# Antibody Fv changes against an ANTAR domain-containing protein

A methionine on a helix, ringed by light-chain side chains, marks the site where this antibody Fv is modelled on its target, an ANTAR domain-containing protein from an Actinomycetota bacterium. Every structure and binding outcome here is computed rather than measured.

Target: MKSTHDDPTLPEDHDEIKREELEALEREVDGLKTALGTRTLIGKAIGLIIEREGVNETEAFEMLKTMSQHTNVRLRDVAARLAQEAQPAGKQEPEAPPP

Starting design: VH: DVQLQESGPSLVKPSQTLSLTCSVTGDSVTNLPWSWIRKFPGNRLEYMGYVTYSGDTYYNPSLKSRISITRDTSKNQYYLDLNSVTTEDTATYYCANRAGSYWGQGTLVTVSA VL: DIVLTQSPATLSVTPGNSVSLSCRASQSVGKVLHWYQQKSHESPRLLIKFASTLLSGIPSRFSGSGSGTDFTLSINSVETEDFGMYFCQQHIINSHTFGGGTKLEIK

Here is the predicted structure of the unmutated complex.
């Protein structure tokens, strides 16, 4: 008769499962915080483009996407750059690349 | 109904400053970003720069050391100053809103000795 | 550094025929490309913004298409008031250039 001394539901295994579930939830929360930060930056960038270009929100988003594609830079990072340039202290004219 | 009108000299000598005025009617000069564009002989258009709602300015890098765009909200006007002009600055100068939906009629400026 | 190349430089057409004007960008401009008309002794007039959006008051015989690097302005059944220069323009955030233009003239 084969003996199975291993119980897959030992107390230590149960605590390991709970800890893994907590770590998964923590990763999900971190992901949601990152997504919210990205949305906030994109919203700020859209507002700056509307103010600078005199365009509507849909047009401003199209301009932001196009800049991301043109520079091969993530949308979030283009948005962050624009938001940083608009800070009152130390504001200066953006330098366009040479033609 | 927004209307734009350029005014200023039609003849400027080399090395002088070209100064133009755009008079805006039908809206406040603070309600749109406003630009200057010029058309050279031979039909080439060049975007020179613009001023935003908040009064910040952005210039074509080819002009950035010579160009200044300012505005006067009490007169509802904005201005172009282009320093150290040469005969290559001979062009028709237009004021327009940044999005390009309103344009002045244009004013020809000749740079000649 | 974005060059807009318009072709042909001159397009001769008999009124009533349809035409297409080409604008090609040296790098992608997404949909941030606009079309202007300029008739003799007039200011430029914005016809189409963001590749395909027709401005209010522009006749429906005008249409725009394209994205990225290749763009087309189409005029169905050209009318005599349509003759003049046509310019494309890109203005992505850090760049703002015009094409060299296409002259539309009577054949």
């Amino acid at each position: 008769m084969k003996s199975t001394h291993d119980d897959p539901t030992l107390p230590e295994d149960h605590d390991e499962i709970k800890r893994e579930e907590l770590e998964a939830l923590e990763r999900e929360v971190d992901g949601l915080k990152t997504a919210l930060g990205t949305r906030t930056l994109i919203g700020k960038a859209i507002g700056l483009i509307i103010e600078r270009e005199g365009v509507n929100e849909t047009e401003a988003f199209e301009m932001l996407k196009t800049m991301s594609q043109h520079t091969n830079v993530r949308l979030r990072d283009v948005a962050a750059r624009l938001a940083q340039e608009a800070q009152p202290a130390g504001k200066q004219e953006p330098e366009a690349p040479p033609p | 109904d927004v209307q734009l009108q350029e005014s200023g000299p039609s003849l400027v000598k080399p090395s002088q400053t070209l100064s133009l005025t755009c008079s805006v009617t039908g809206d406040s000069v603070t309600n749109l970003p406003w630009s200057w564009i010029r058309k050279f002989p031979g039909n080439r258009l060049e975007y020179m720069g613009y001023v935003t709602y908040s009064g910040d300015t952005y210039y074509n890098p080819s002009l950035k050391s010579r160009i200044s765009i300012t505005r006067d909200t009490s007169k509802n006007q904005y201005y172009l100053d282009l320093n150290s002009v040469t005969t290559e600055d001979t062009a028709t100068y237009y004021c327009a809103n940044r999005a390009g939906s309103y344009w002045g009629q244009g004013t020809l400026v000749t740079v000649s000795a | 550094d974005i060059v807009l190349t318009q072709s042909p430089a001159t397009l001769s057409v008999t009124p009533g025929n349809s035409v297409s004007l080409s604008c090609r960008a040296s790098q992608s401009v997404g949909k941030v490309l606009h079309w202007y008309q300029q008739k003799s002794h007039e200011s430029p007039r914005l016809l189409i913004k963001f590749a395909s959006t027709l401005l209010s008051g522009i006749p429906s015989r005008f249409s725009g298409s394209g994205s990225g690097t290749d763009f087309t302005l189409s005029i169905n059944s050209v009318e005599t008031e349509d003759f003049g220069m046509y310019f494309c323009q890109q203005h992505i955030i850090n760049s703002h250039t015009f094409g060299g233009g296409t002259k539309l003239e009577i054949k």

H: and L: mark the binder's heavy and light chains, and unprefixed residues belong to the target. Numbering is sequential along each chain. The light chain covers that methionine, M63, and its neighbours, while the heavy chain meets the charged stretch E51, R52 and E53.

## Trial 1: L:H91F

L:H91, in CDR-L3, rests against M63. With phenylalanine there, predicted affinity is about the same, and the starting design stays. The new ring also meets M63, so either ring appears able to supply this contact.

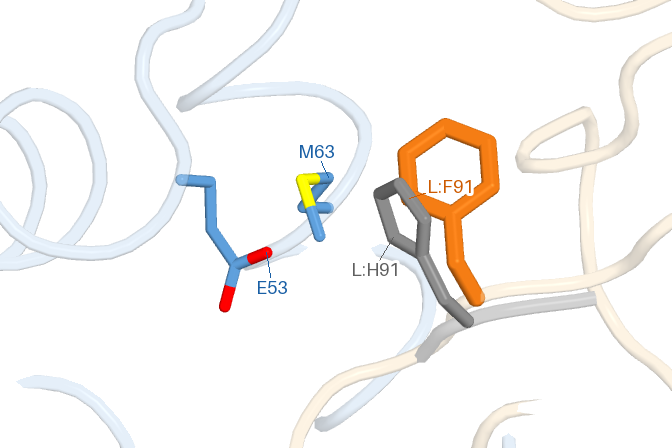
L:H91F near target E53 and M63, with the old side chain gray, the new one orange and target residues blue. Throughout, dashed lines are the polar contacts of just the one model drawn; some don't hold up in repeat predictions, and the text doesn't count them.

## Trial 2: H:D56G

H:D56, in CDR-H2, forms a salt bridge with K91. The glycine variant scores level with the start and is not kept. The bridge disappears, as do the contacts of H:Y58 with R52, suggesting that these interactions add little net benefit here.

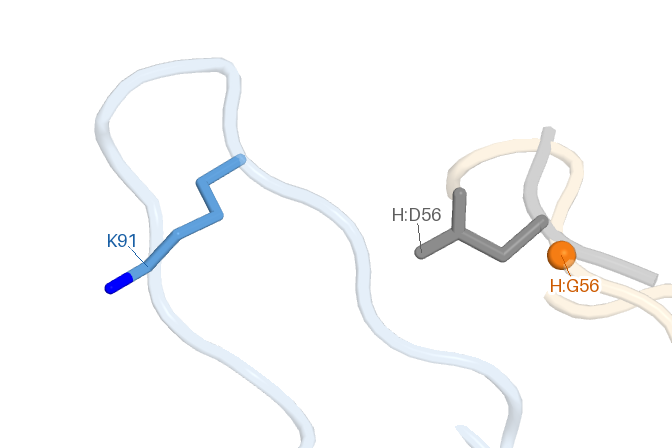
H:D56G beside target K91.

## Trial 3: H:Y50Q and H:Y53T

In CDR-H2, H:Y50 lies against R52, while H:Y53 touches E51 and makes a backbone hydrogen bond to it. The double variant is predicted to bind more tightly and becomes the best design so far.

H:Q50 hydrogen-bonds to the R52 backbone, H:T53 only grazes E51, and L:I93 loses contact with M63. Smaller polar side chains may suit this charged stretch better than bulky rings, though neither change can be credited alone.

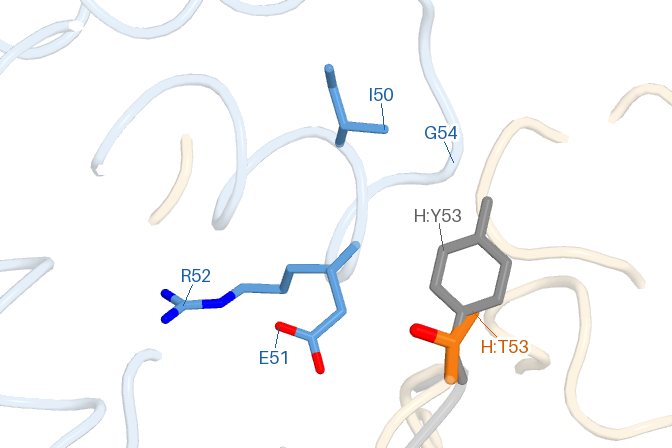
H:Y53T with target I50, E51, R52 and G54.

## Trial 4: L:H96R

L:H96, in CDR-L3, has no lasting contact with the target. Arginine brings a predicted loss and is dropped. It does form a salt bridge with E53, and H:Y58 gains contact with E93, so the contacts do not explain the result.

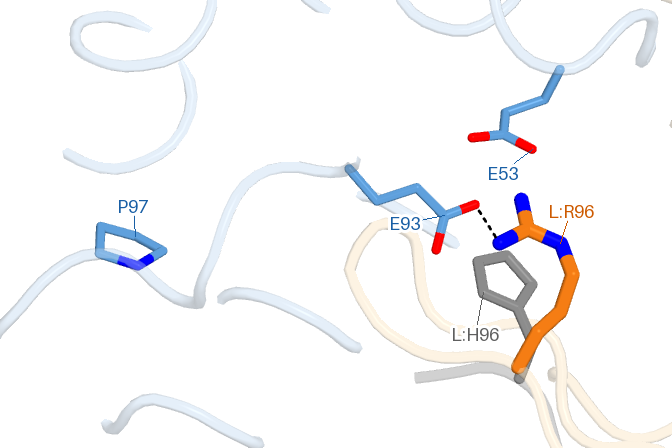
L:H96R with target E53, E93 and P97.

## Trial 5: L:G30E and L:V32A

In CDR-L1, L:G30 brushes T66, and L:V32 sits against M63 and T66. The pair scores far below the best design so far and is discarded. The Fv can no longer be placed reliably on the target. Alanine may leave a gap over M63, or glutamate may be repelled by nearby E62; the effects cannot be separated.

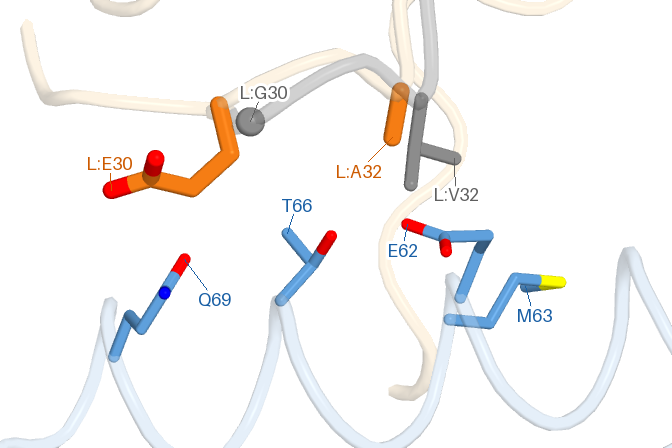
L:G30E and L:V32A with target E62, M63, T66 and Q69.

## Trial 6: L:F50A

The ring of L:F50, in CDR-L2, lies across V55, E59, E62 and M63. With alanine, predicted affinity is much lower, so phenylalanine stays. No dependable binding arrangement emerges, probably because a methyl group cannot cover the surface that the ring does.

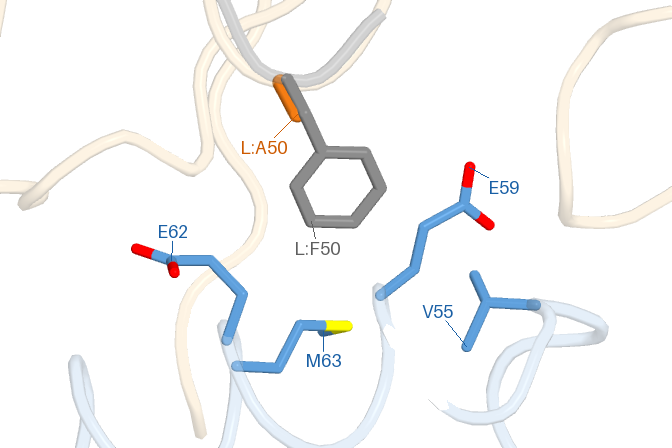
L:F50A laid onto the earlier design's pose, with target V55, E59, E62 and M63.

## Trial 7: L:I93L

L:I93, in CDR-L3, reaches a hydrophobic patch formed by I49, M67 and L82. Leucine leaves predicted affinity essentially unchanged and is not adopted. It retains only the M67 contact, which hints that an equally large nonpolar side chain can serve without matching every contact.

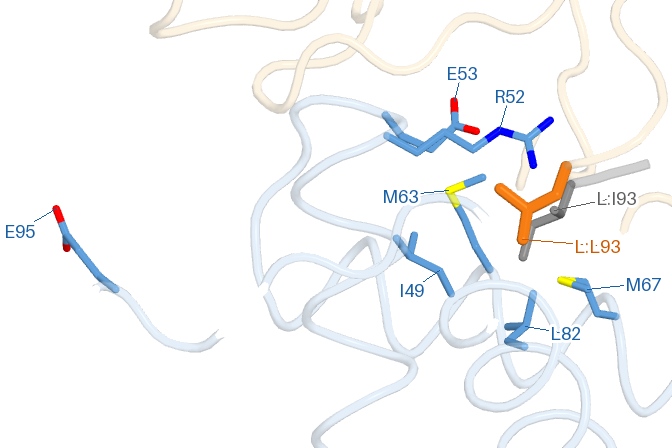
L:I93L among target residues including I49, M63, M67 and L82.

## Trial 8: L:F50K

This change puts lysine in place of the ring that covers V55, E59, E62 and M63. The result is a large predicted loss, and the change is rejected. The model finds no trustworthy placement for the Fv. Lysine could in principle pair with the glutamates, but this result and the alanine one together suggest that the spot needs a broad nonpolar face.

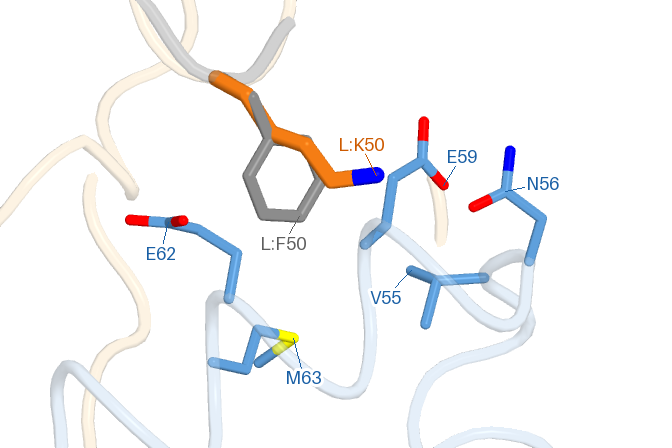
L:F50K laid onto the earlier design's pose, with target V55, N56, E59, E62 and M63.

## Trial 9: L:H91F

The change from trial 1 recurs in a design carrying H:Q50 and H:T53, where L:H91 touches M63 and also hydrogen-bonds to E53. The modelled interface improves, and L:F91 is carried forward.

Phenylalanine keeps the M63 contact without the bond to E53, and H:S54 loses its backbone hydrogen bond to E51. A nonpolar ring plausibly suits methionine, but the same change is neutral in the starting design. Its benefit therefore seems to depend on the heavy-chain changes, in a way the contacts leave unexplained.

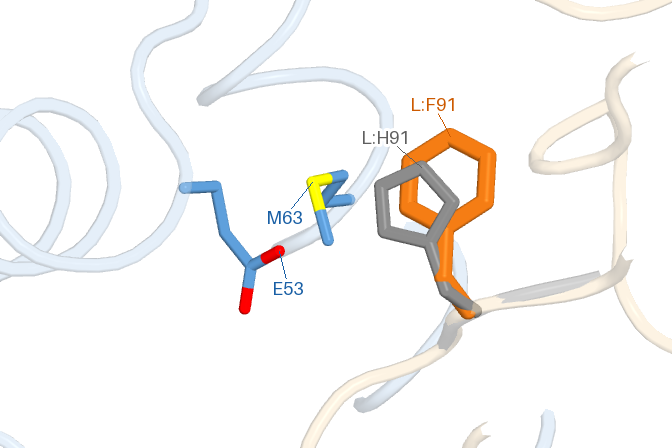
L:H91F with target E53 and M63.

## Trial 10: H:R98F

H:R98, in CDR-H3, lies along E53 and forms a salt bridge with it. The phenylalanine variant is predicted to bind far more weakly and is set aside. The ring still touches E53, but the bridge is gone and the Fv shifts. Charge pairing is probably what matters here.

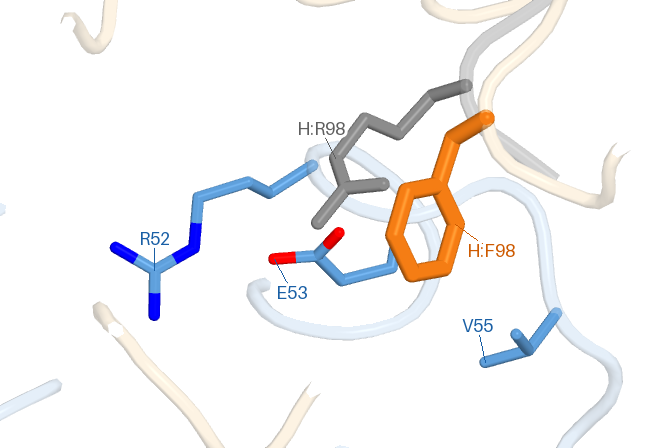
H:R98F with target R52, E53 and V55.

## Trial 11: H:Q50Y and L:N94D

H:Q50 hydrogen-bonds to the R52 backbone, and L:N94, in CDR-L3, lightly touches R52 and M67. Together the changes lower predicted affinity, and neither is kept.

The restored tyrosine lies against R52 and hydrogen-bonds to E53, while L:D94 meets P97. H:T53 gains a hydrogen bond to E51, and L:V32 and L:F50 reach E62, but L:I93 leaves L82. Losing the R52 backbone bond would fit with trial 3 as a cause, although adding negative charge near an acidic surface could also be responsible.

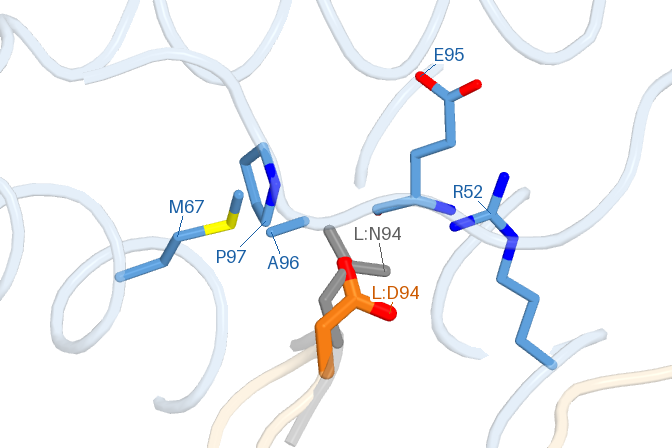
L:N94D with target R52, M67, E95, A96 and P97.

## Trial 12: L:V32N and L:I92Q

L:V32 contacts M63 and T66, and L:I92, in CDR-L3, contacts T66 and H70. With amides at both positions, the modelled interface deteriorates sharply, and the pair is dropped.

L:N32 keeps the same partners, but L:Q92 only skims E53 and T66. The Fv moves and L:I2 loses H70, while backbone hydrogen bonds link H:S54 to E51 and L:I93 to R52. These bonds apparently cannot make up for reduced nonpolar packing, though either change could be the cause.

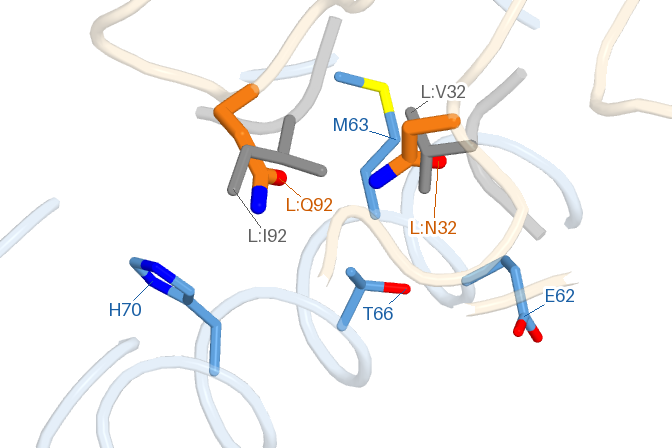
L:V32N and L:I92Q with target E62, M63, T66 and H70.

## Trial 13: H:T53S

H:T53 makes only glancing contact with E51. Serine scores about even with the best design so far, so threonine remains. The contact stays marginal, and H:S54 regains its backbone hydrogen bond to E51. The threonine methyl group seems to matter little.

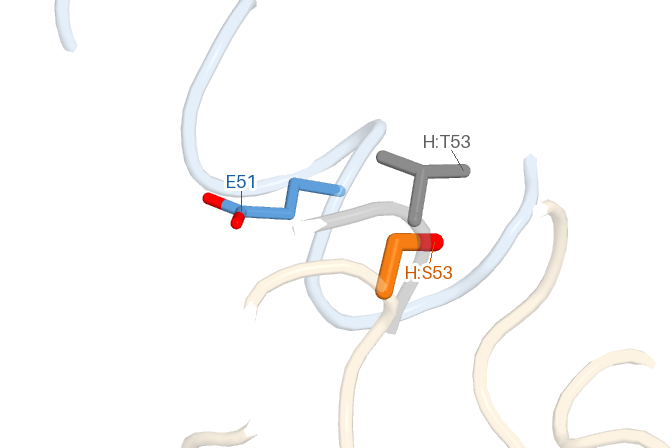
H:T53S beside target E51.

## Trial 14: H:T53I and L:I93V

H:T53 grazes E51, while L:I93 now nestles among I49, M63, M67 and L82. This variant scores below the best design so far and is not retained.

H:I53 leans on E51 and H:S54 recovers its backbone bond there, but L:V93 reaches only M67 and the Fv shifts. Leucine also keeps only M67 without a penalty, so that narrowing alone is not a sufficient explanation. Valine's smaller size or a nonpolar residue beside E51 may contribute.

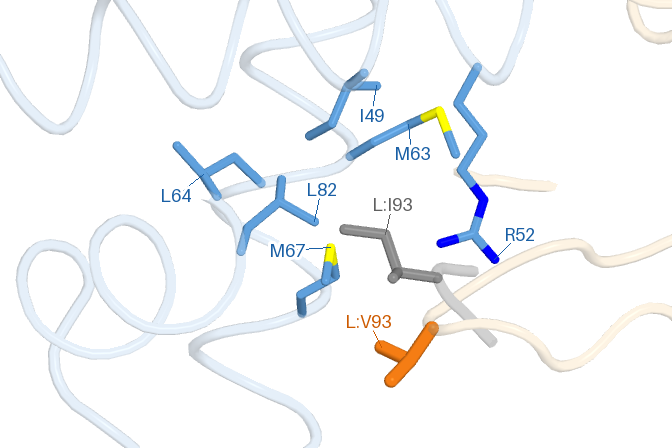
L:I93V with target I49, R52, M63, L64, M67 and L82.

## Trial 15: L:V32Y

Tyrosine replaces the valine that sits against M63 and T66. Predicted affinity is far lower, and valine stays. The complex has no reliable arrangement, which may mean that the large ring cannot fit between the loop and the helix.

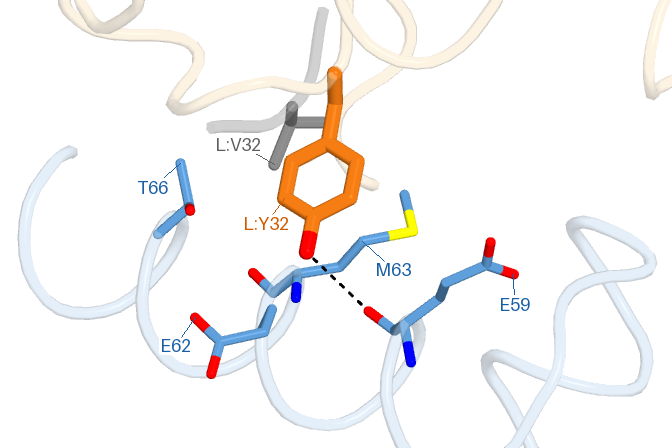
L:V32Y with target E59, E62, M63 and T66.

## Trial 16: L:S28Y

L:S28, in CDR-L1, makes a backbone hydrogen bond to H70. Tyrosine gives a predicted gain and is kept. It preserves that bond, lies across T66, Q69 and H70, and hydrogen-bonds to Q69. The ring likely helps by covering helix surface that serine cannot reach. H:S54 also regains its backbone bond to E51.

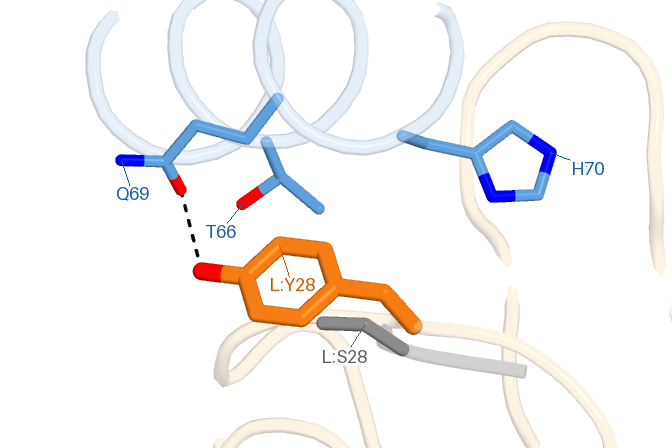
L:S28Y with target T66, Q69 and H70.

## The final design

The best design overall carries H:Y50Q, H:Y53T, L:H91F and L:S28Y. It scores far above the start, and its interface is predicted with moderate confidence.

Final design: VH: DVQLQESGPSLVKPSQTLSLTCSVTGDSVTNLPWSWIRKFPGNRLEYMGQVTTSGDTYYNPSLKSRISITRDTSKNQYYLDLNSVTTEDTATYYCANRAGSYWGQGTLVTVSA VL: DIVLTQSPATLSVTPGNSVSLSCRASQYVGKVLHWYQQKSHESPRLLIKFASTLLSGIPSRFSGSGSGTDFTLSINSVETEDFGMYFCQQFIINSHTFGGGTKLEIK

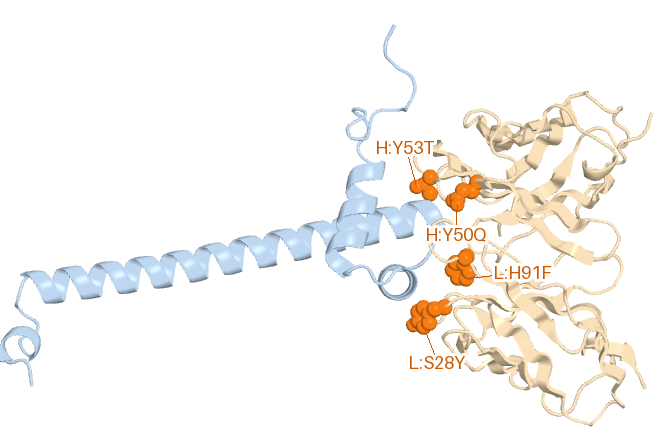
The whole final complex, with the target pale blue, the binder pale orange and side chains that differ from the start as orange spheres.

## What this target wants from a binder

Around M63, the predictions favor nonpolar side chains of suitable size: phenylalanine at L:50, a compact valine at L:32 and, alongside the CDR-H2 changes, phenylalanine at L:91. Isoleucine or leucine serves at L:93, against M67. Toward H70, they favor tyrosine at L:28, with isoleucine retained at L:92.

Along E51 to E53, they favor polar partners, especially arginine at H:98 for its salt bridge with E53. Glutamine at H:50 is favored in combination with a small hydroxyl-bearing residue at H:53, whereas the bridge from H:56 to K91 appears dispensable.

The predictions argue against removing the L:50 ring or the H:98 charge, placing a bulky ring at L:32, or making L:32 and L:92 polar together. They also caution against adding positive charge simply because glutamates are nearby, since lysine at L:50 and arginine at L:96 both lower predicted affinity.